Editing a minibinder against a DUF2442 protein

The target is a DUF2442 domain-containing protein from Cellvibrio sp. PSBB006. Its binding site is mostly loops, with exposed hydrophobic side chains bordered by acidic ones. The binder has 94 residues and meets it mainly through its third and fourth helices.

Target sequence: MPELSVKKAKHIKSHILDIEFSDGEHRLVDFAPFIFSVGHPDYERYKSESGFLTFKIEDGNLNWDDYTMIFPVEDLYSGKLAR

Starting binder: LKKELDRIADVLANLGTYTPEEVLQIVKEIKEEVLAVLTDPEAISTVDRILTKQISLKAYDLKNGYYALLYFSAYRALSLVYNRVKREYLKALQ

This is the structural model for those sequences.
């Protein structure tokens, strides 16, 4: 079986993305609970939508600012972002 | 590659048993060990970018007492690296 990866991510509203995975499944993922709780200065820009929407899809992963903010694909698929 | 995957898996399974200082050192060691054995240029670039950034962030976390974040981000970084190295390992088996 091919490895699970992120294929597409569409902004729905606020900090919610509709993520399409390599198996064709979609998940609505809300990043706000992490972003607004983390407190680290390097993550502050992501509290605004414009900062949040700077992500790229690279190597099958969501990537903010050259791997500053990252999430294992498995966690995005299961919805478990608070680890 | 199998040896490196086994090391990363063991670290992930026991991450909570290390001190924050040990976590940073382990991430540095994994970077060196993995980059020494990868051959695919895209894999090398990806692992190097992930771990170089994450080592810098963890050095900041350690200095400033952000220990919970240090552990969360170590888990995430090592998970991404594990998956990327696993992809190379599986290609080598074919």
């Amino acid at each position: 079986m091919p490895e699970l990866s992120v294929k597409k991510a569409k902004h729905i509203k606020s900090h919610i993305l509709d993520i399409e995975f390599s198996d064709g499944e979609h998940r609505l993922v809300d990043f706000a609970p992490f972003i607004f709780s983390v407190g680290h200065p390097d993550y502050e820009r992501y509290k605004s939508e414009s900062g949040f929407l700077t992500f790229k899809i690279e190597d099958g992963n969501l990537n903010w600012d050259d791997y500053t903010m990252i999430f294992p694909v498995e966690d995005l698929y299961s919805g478990k972002l608070a680890r | 590659l199998k040896k490196e995957l086994d090391r990363i898996a063991d670290v992930l399974a026991n991450l909570g048993t290390y001190t924050p200082e040990e976590v940073l050192q382990i991430v540095k060691e994994i970077k060196e060990e993995v980059l020494a054995v990868l051959t695919d240029p895209e894999a090398i670039s990806t692992v190097d970018r992930i771990l170089t950034k994450q080592i810098s962030l963890k050095a900041y976390d350690l200095k400033n007492g952000y220990y919970a974040l240090l552990y969360f981000s170590a888990y995430r970084a090592l998970s991404l690296v594990y998956n990327r190295v696993k992809r190379e390992y599986l290609k080598a088996l074919q």

Every structure and every change in binding here comes from computation, not experiment. Edited positions always belong to the binder, and the residues they touch belong to the target.

We begin with L80I in helix 4, where the leucine rests against the target's N61, Y67, I70 and P72. The mutant is predicted to be a weaker binder than the start. Isoleucine keeps I70 and P72 and reaches F71, but gives up N61 and Y67, while the binder's K53 loses its hydrogen bond to T68. Those losses may outweigh the gain.

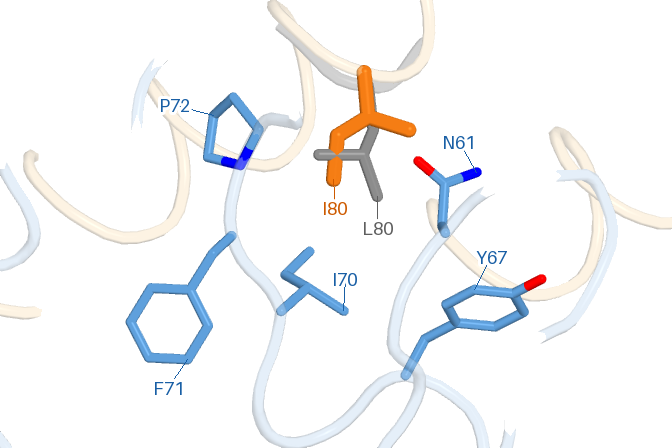
L80I, with the old side chain in gray, the new one in orange, and the target's N61, Y67, I70, F71 and P72 in blue. Throughout, dashed lines are the polar contacts of just the one model drawn; the text follows the consensus of the predictions, so the two can differ.

The next mutant combines L69W, A77W and R84N. L69 lies against the target's V38 and H40, A77 grazes I70, and R84 forms a salt bridge with D59. The predicted effect on binding is strongly unfavorable. No reliable complex emerges, so crowding by the tryptophans and the lost charge are only suspects.

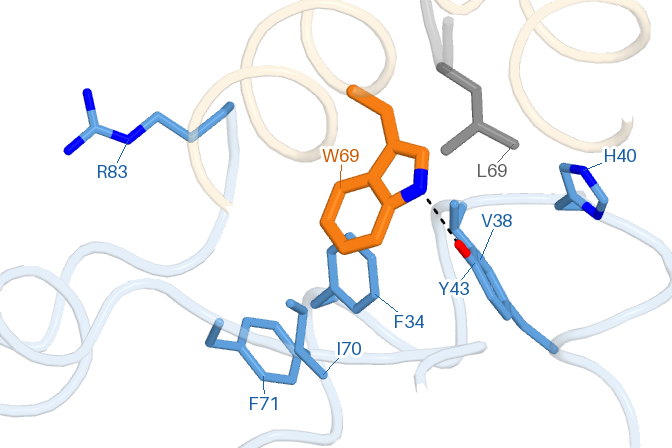
L69W near the target's V38, H40 and Y43.

Q54H, Y66W and L80N come together. Q54 hydrogen-bonds to the backbone of the target's Y67 and touches I70, Y66 leans on H40, and L80 covers the patch around I70. The computed verdict is much reduced binding. Histidine makes no lasting contact, tryptophan spreads over G39, H40 and P41, and asparagine bonds to N61 but leaves Y67 and P72. The lost backbone bond and thinner hydrophobic cover could both matter.

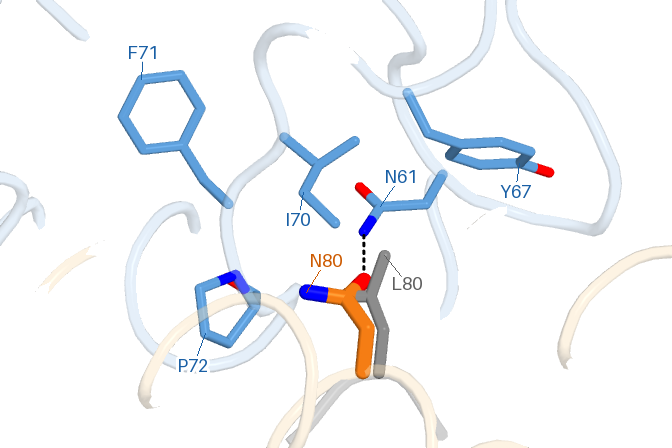
L80N among the target's N61, Y67, I70 and P72.

Y75F is paired with N83Y. Y75 touches the target's P72, D75 and R83 and hydrogen-bonds to D75, while the binder's N83 bonds to E74. Predicted affinity falls sharply, and the model finds no dependable placement. Phenylalanine lacks tyrosine's hydroxyl, but that loss cannot be separated from the added bulk at 83.

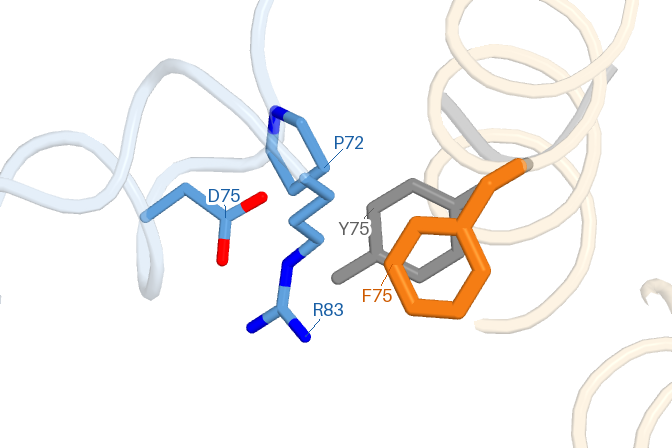
Y75F beside the target's P72, D75 and R83.

Next are Q54K, D61Q and L69G. Q54 holds the target's Y67 backbone, D61 hydrogen-bonds to H40, and L69 touches V38 and H40. This mutant is modelled as a far poorer binder. Lysine bonds to the backbones of Y67 and T68, but glutamine merely touches H40 and glycine loses contact. A looser hold around H40 is a plausible cause, as is glycine's tendency to destabilize helices.

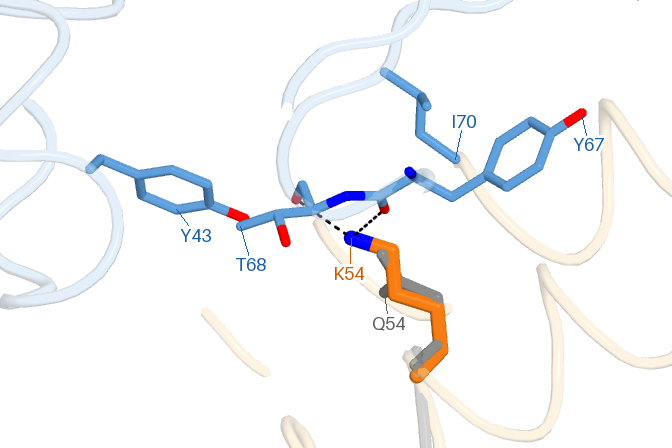
Q54K with the target's Y67, T68 and I70.

Y75F, L80A and R84K alter the hydrogen bond to the target's D75, the packing around I70 and the salt bridge to D59, respectively. The expected effect on binding is very unfavorable. With no trustworthy structure, the cause remains open.

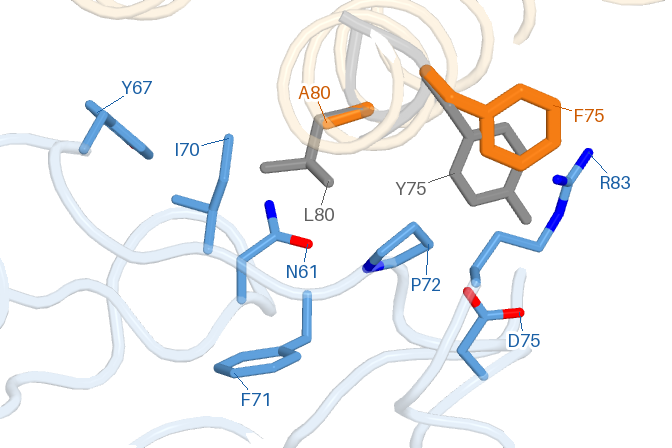
L80A and Y75F, laid onto the starting design's pose, near the target's I70, P72 and D75.

Another mutant carries L57I, R76K and L90R. L57 touches the target's D42 and T68. R76 lies across F34, I70, F71 and P72 and bonds to the L81 backbone, while L90 has no stable partner. The predicted verdict is improved binding, and all three edits carry forward into the best design so far.

Isoleucine keeps only T68, and lysine only I70 and P72. The new R90 bonds to the backbone of the target's M1 and pairs with E3, which the binder's R87 releases. Elsewhere, L80 loses touch with Y67. A positive charge suits the acidic E3 and may explain the gain, though no edit is tested alone.

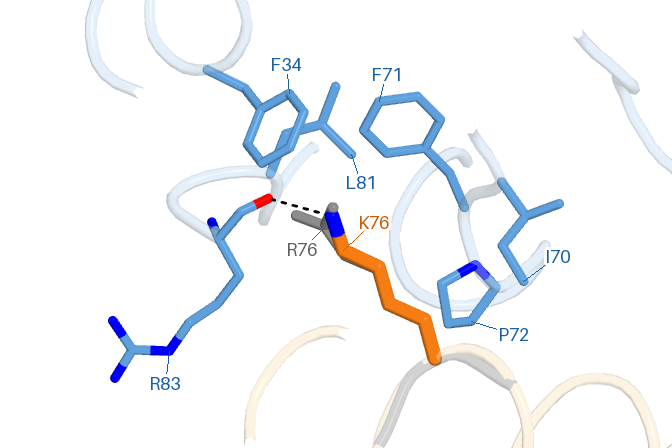
R76K with the target's F34, I70, F71, P72 and L81.

On this design come T46I, F72D and K76R. T46 hydrogen-bonds to the target's D59, F72 rests on R83, and K76 touches I70 and P72. Computed affinity is about unchanged, so the edits are left behind. Isoleucine touches D59 without the bond, aspartate stays against R83, and arginine regains F34 and F71 while bonding to Y43 and the I70 backbone. Gains and losses may cancel.

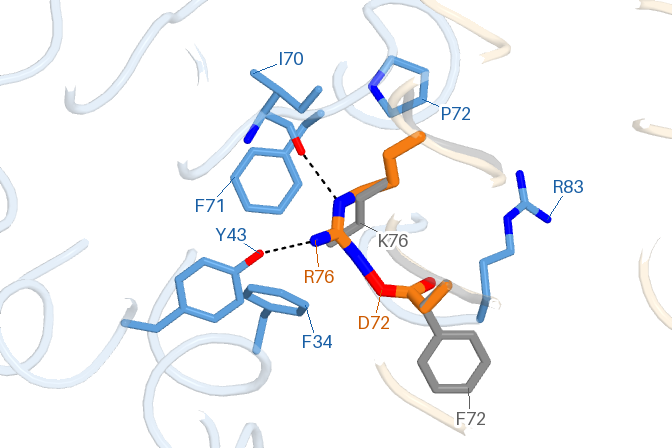
K76R and F72D near the target's F34, Y43, I70 and R83.

A77L, N83F and R90K follow. A77 only brushes the target's I70 and N83 only brushes E3, while R90 engages M1 and E3. The mutant is predicted to bind far more weakly than the best design so far. Its position on the target is uncertain, so the idea that the larger side chains do not fit is a guess.

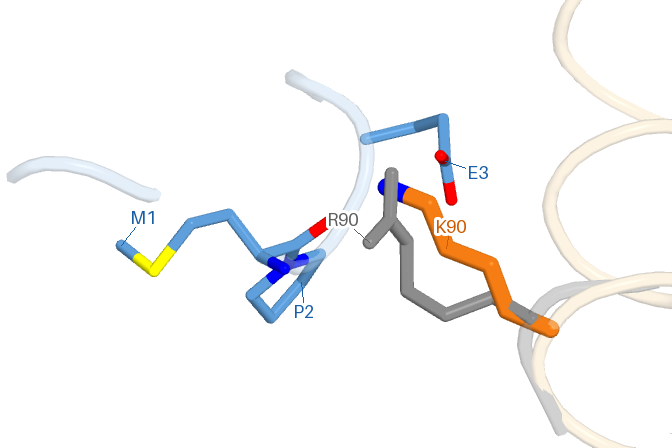
R90K, laid onto the earlier design's pose, by the target's M1, P2 and E3.

L80A now appears alone, replacing a leucine that touches the target's N61, I70 and P72. The modelled effect on binding is strongly unfavorable. Alanine reaches only I70, and the binder's K53 and Q54 lose their hydrogen bonds to the D65–T68 loop. A large hydrophobic side chain at 80 probably helps seat both helices.

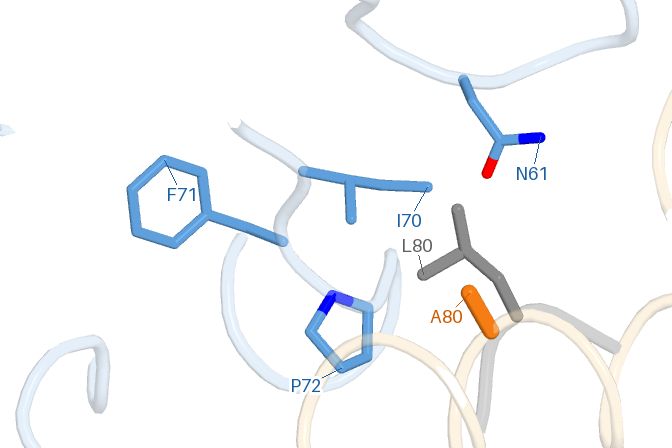
L80A facing the target's N61, I70, F71 and P72.

K53H changes a helix 3 lysine that hydrogen-bonds to the target's T68 and the backbone of D65. The computed verdict is reduced binding. Histidine settles against D66 and bonds to its backbone instead, and the binder's T46 loses its bond to D59. Shorter and mostly neutral, histidine may suit this acidic loop less well.

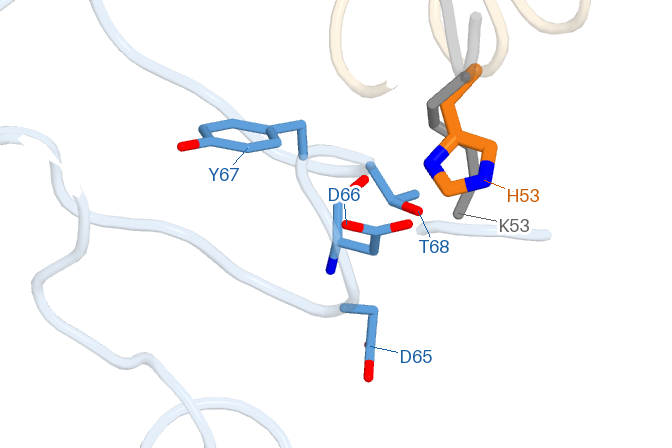
K53H along the target's D65, D66, Y67 and T68.

L80I returns, now in a design where the leucine touches the target's N61, I70 and P72. Predicted affinity improves, and this becomes the best design so far. Isoleucine again sits on I70, F71 and P72, while the binder's F72 reaches F34 and K76 bonds to the I70 backbone. The same edit hurt in the starting design, perhaps because it then cost a Y67 contact that this leucine has already lost. An edit's value can depend on the rest of the binder.

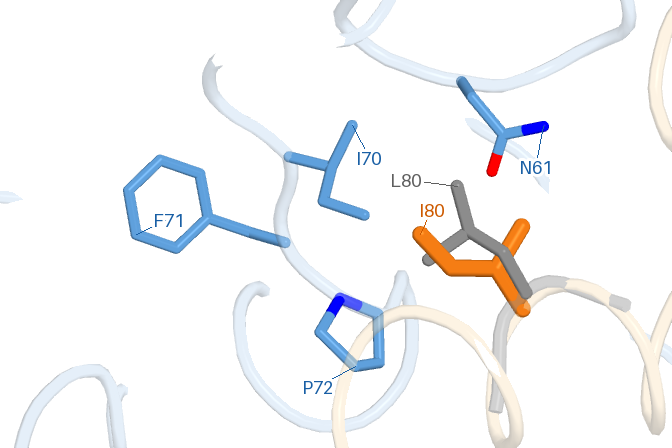
L80I against the target's N61, I70, F71 and P72.

K53V, N83A and R90K are tried together. K53 bonds to the target's T68, N83 touches E3 and bonds to the L4 backbone, and R90 touches P2 and pairs with E3. The mutant is modelled as a much weaker binder. Valine lies against Y67 and alanine hardly reaches E3, while lysine keeps the salt bridge and bonds to the M1 backbone. The hydrogen bonds lost at 53 and 83 may contribute.

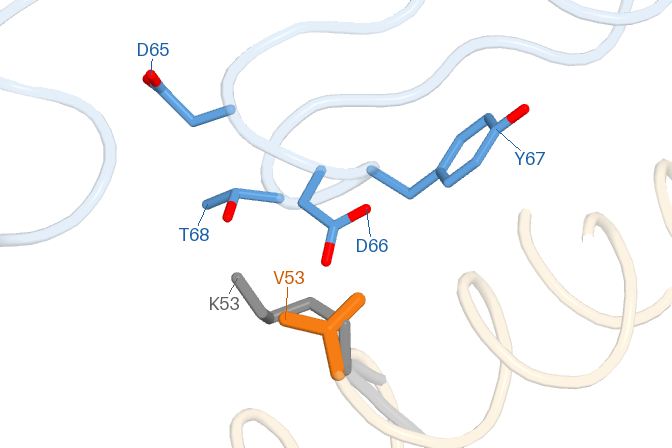
K53V beside the target's D66, Y67 and T68.

R49Q accompanies R90K. R49 forms salt bridges with the target's E58 and D66 and lies on Y67, while R90 meets P2 and E3. The predicted effect on binding is heavily unfavorable. Glutamine keeps only Y67, lysine still pairs with E3, and the binder's N83 lets go of E3 and L4. Losing the charge at 49 is a natural explanation, but every mutant containing R90K has fared badly, so it may share the blame.

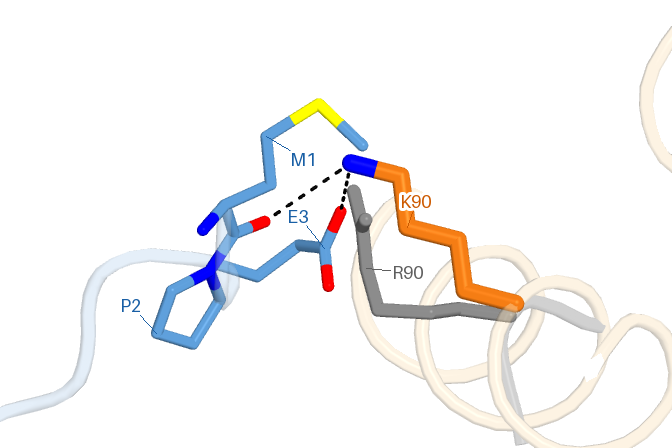
R90K near the target's M1, P2 and E3.

K86R replaces a lysine that rests against the target's E3. The computed verdict is essentially unchanged binding, and lysine stays. Arginine adds a salt bridge to E3, but the binder's N83 loses its bond to the L4 backbone. With R90 already paired to E3, another partner may add little.

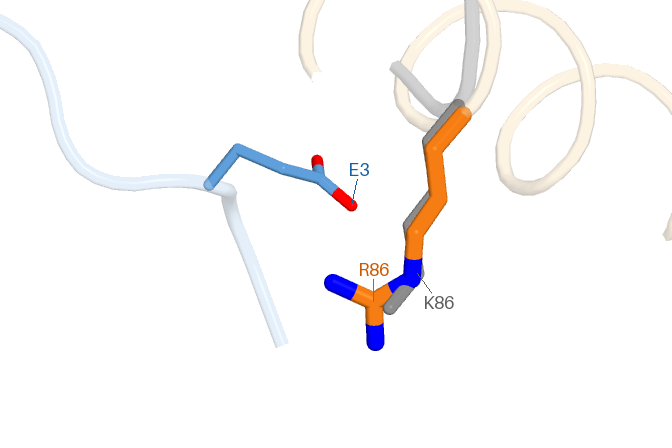
K86R next to the target's E3.

L69D and F72D put acids in place of two hydrophobic residues. L69 touches the target's V38, H40 and Y43, and F72 touches F34, A82 and R83. Predicted affinity improves, and both edits are kept. D69 stays on H40 and forms a salt bridge with R83, D72 rests against that same arginine, and the binder's Y75 regains P72. Matching the arginine's charge seems to be worth more than the lost packing, though the gain belongs to the pair.

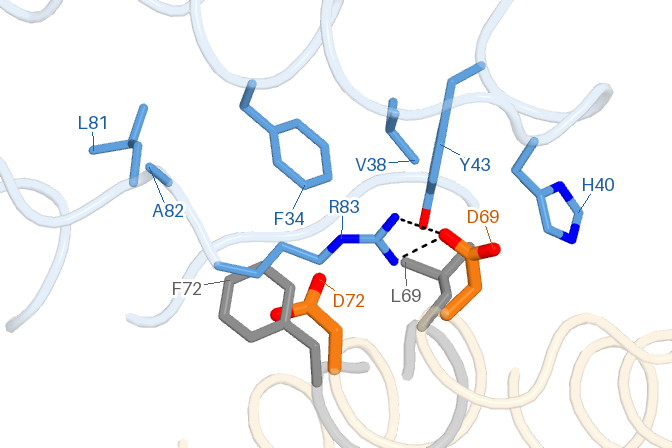
L69D and F72D with the target's F34, V38, H40 and R83.

That mutant is the best overall. It carries L57I, L69D, F72D, R76K, L80I and L90R, has a confidently modelled interface, and is predicted to bind far better than the start.

Final binder: LKKELDRIADVLANLGTYTPEEVLQIVKEIKEEVLAVLTDPEAISTVDRILTKQISIKAYDLKNGYYADLYDSAYKALSIVYNRVKREYRKALQ

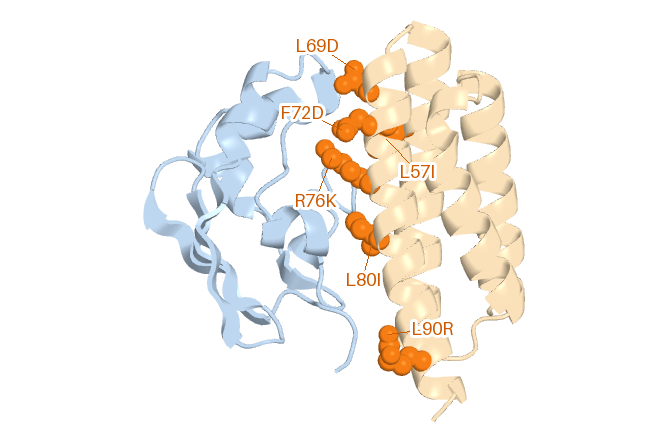
The final complex, with the target in pale blue, the binder in pale orange and the changed side chains as orange spheres.

The predictions favor a binder that covers the target's I70, F71 and P72 with a substantial hydrophobic side chain at position 80. Isoleucine does best in the later design, with K76 lying alongside. Around this center they favor matched charges: R49 for the target's E58 and D66, R84 and R87 for D59, R90 for E3, and aspartates at 69 and 72 for R83. Lysine is preferred to histidine at 53, beside the acidic loop.

The favored design also keeps hydrogen bonds from Q54 to the target's Y67 backbone, D61 to H40, Y75 to D75, and N83 to the L4 backbone, although none was tested alone. The clearest things to avoid are alanine at 80 and histidine at 53. On evidence from combined edits only, the predictions also discourage removing the charge at 49 or 84, shortening R90 to lysine, and adding bulk at 77 or 83.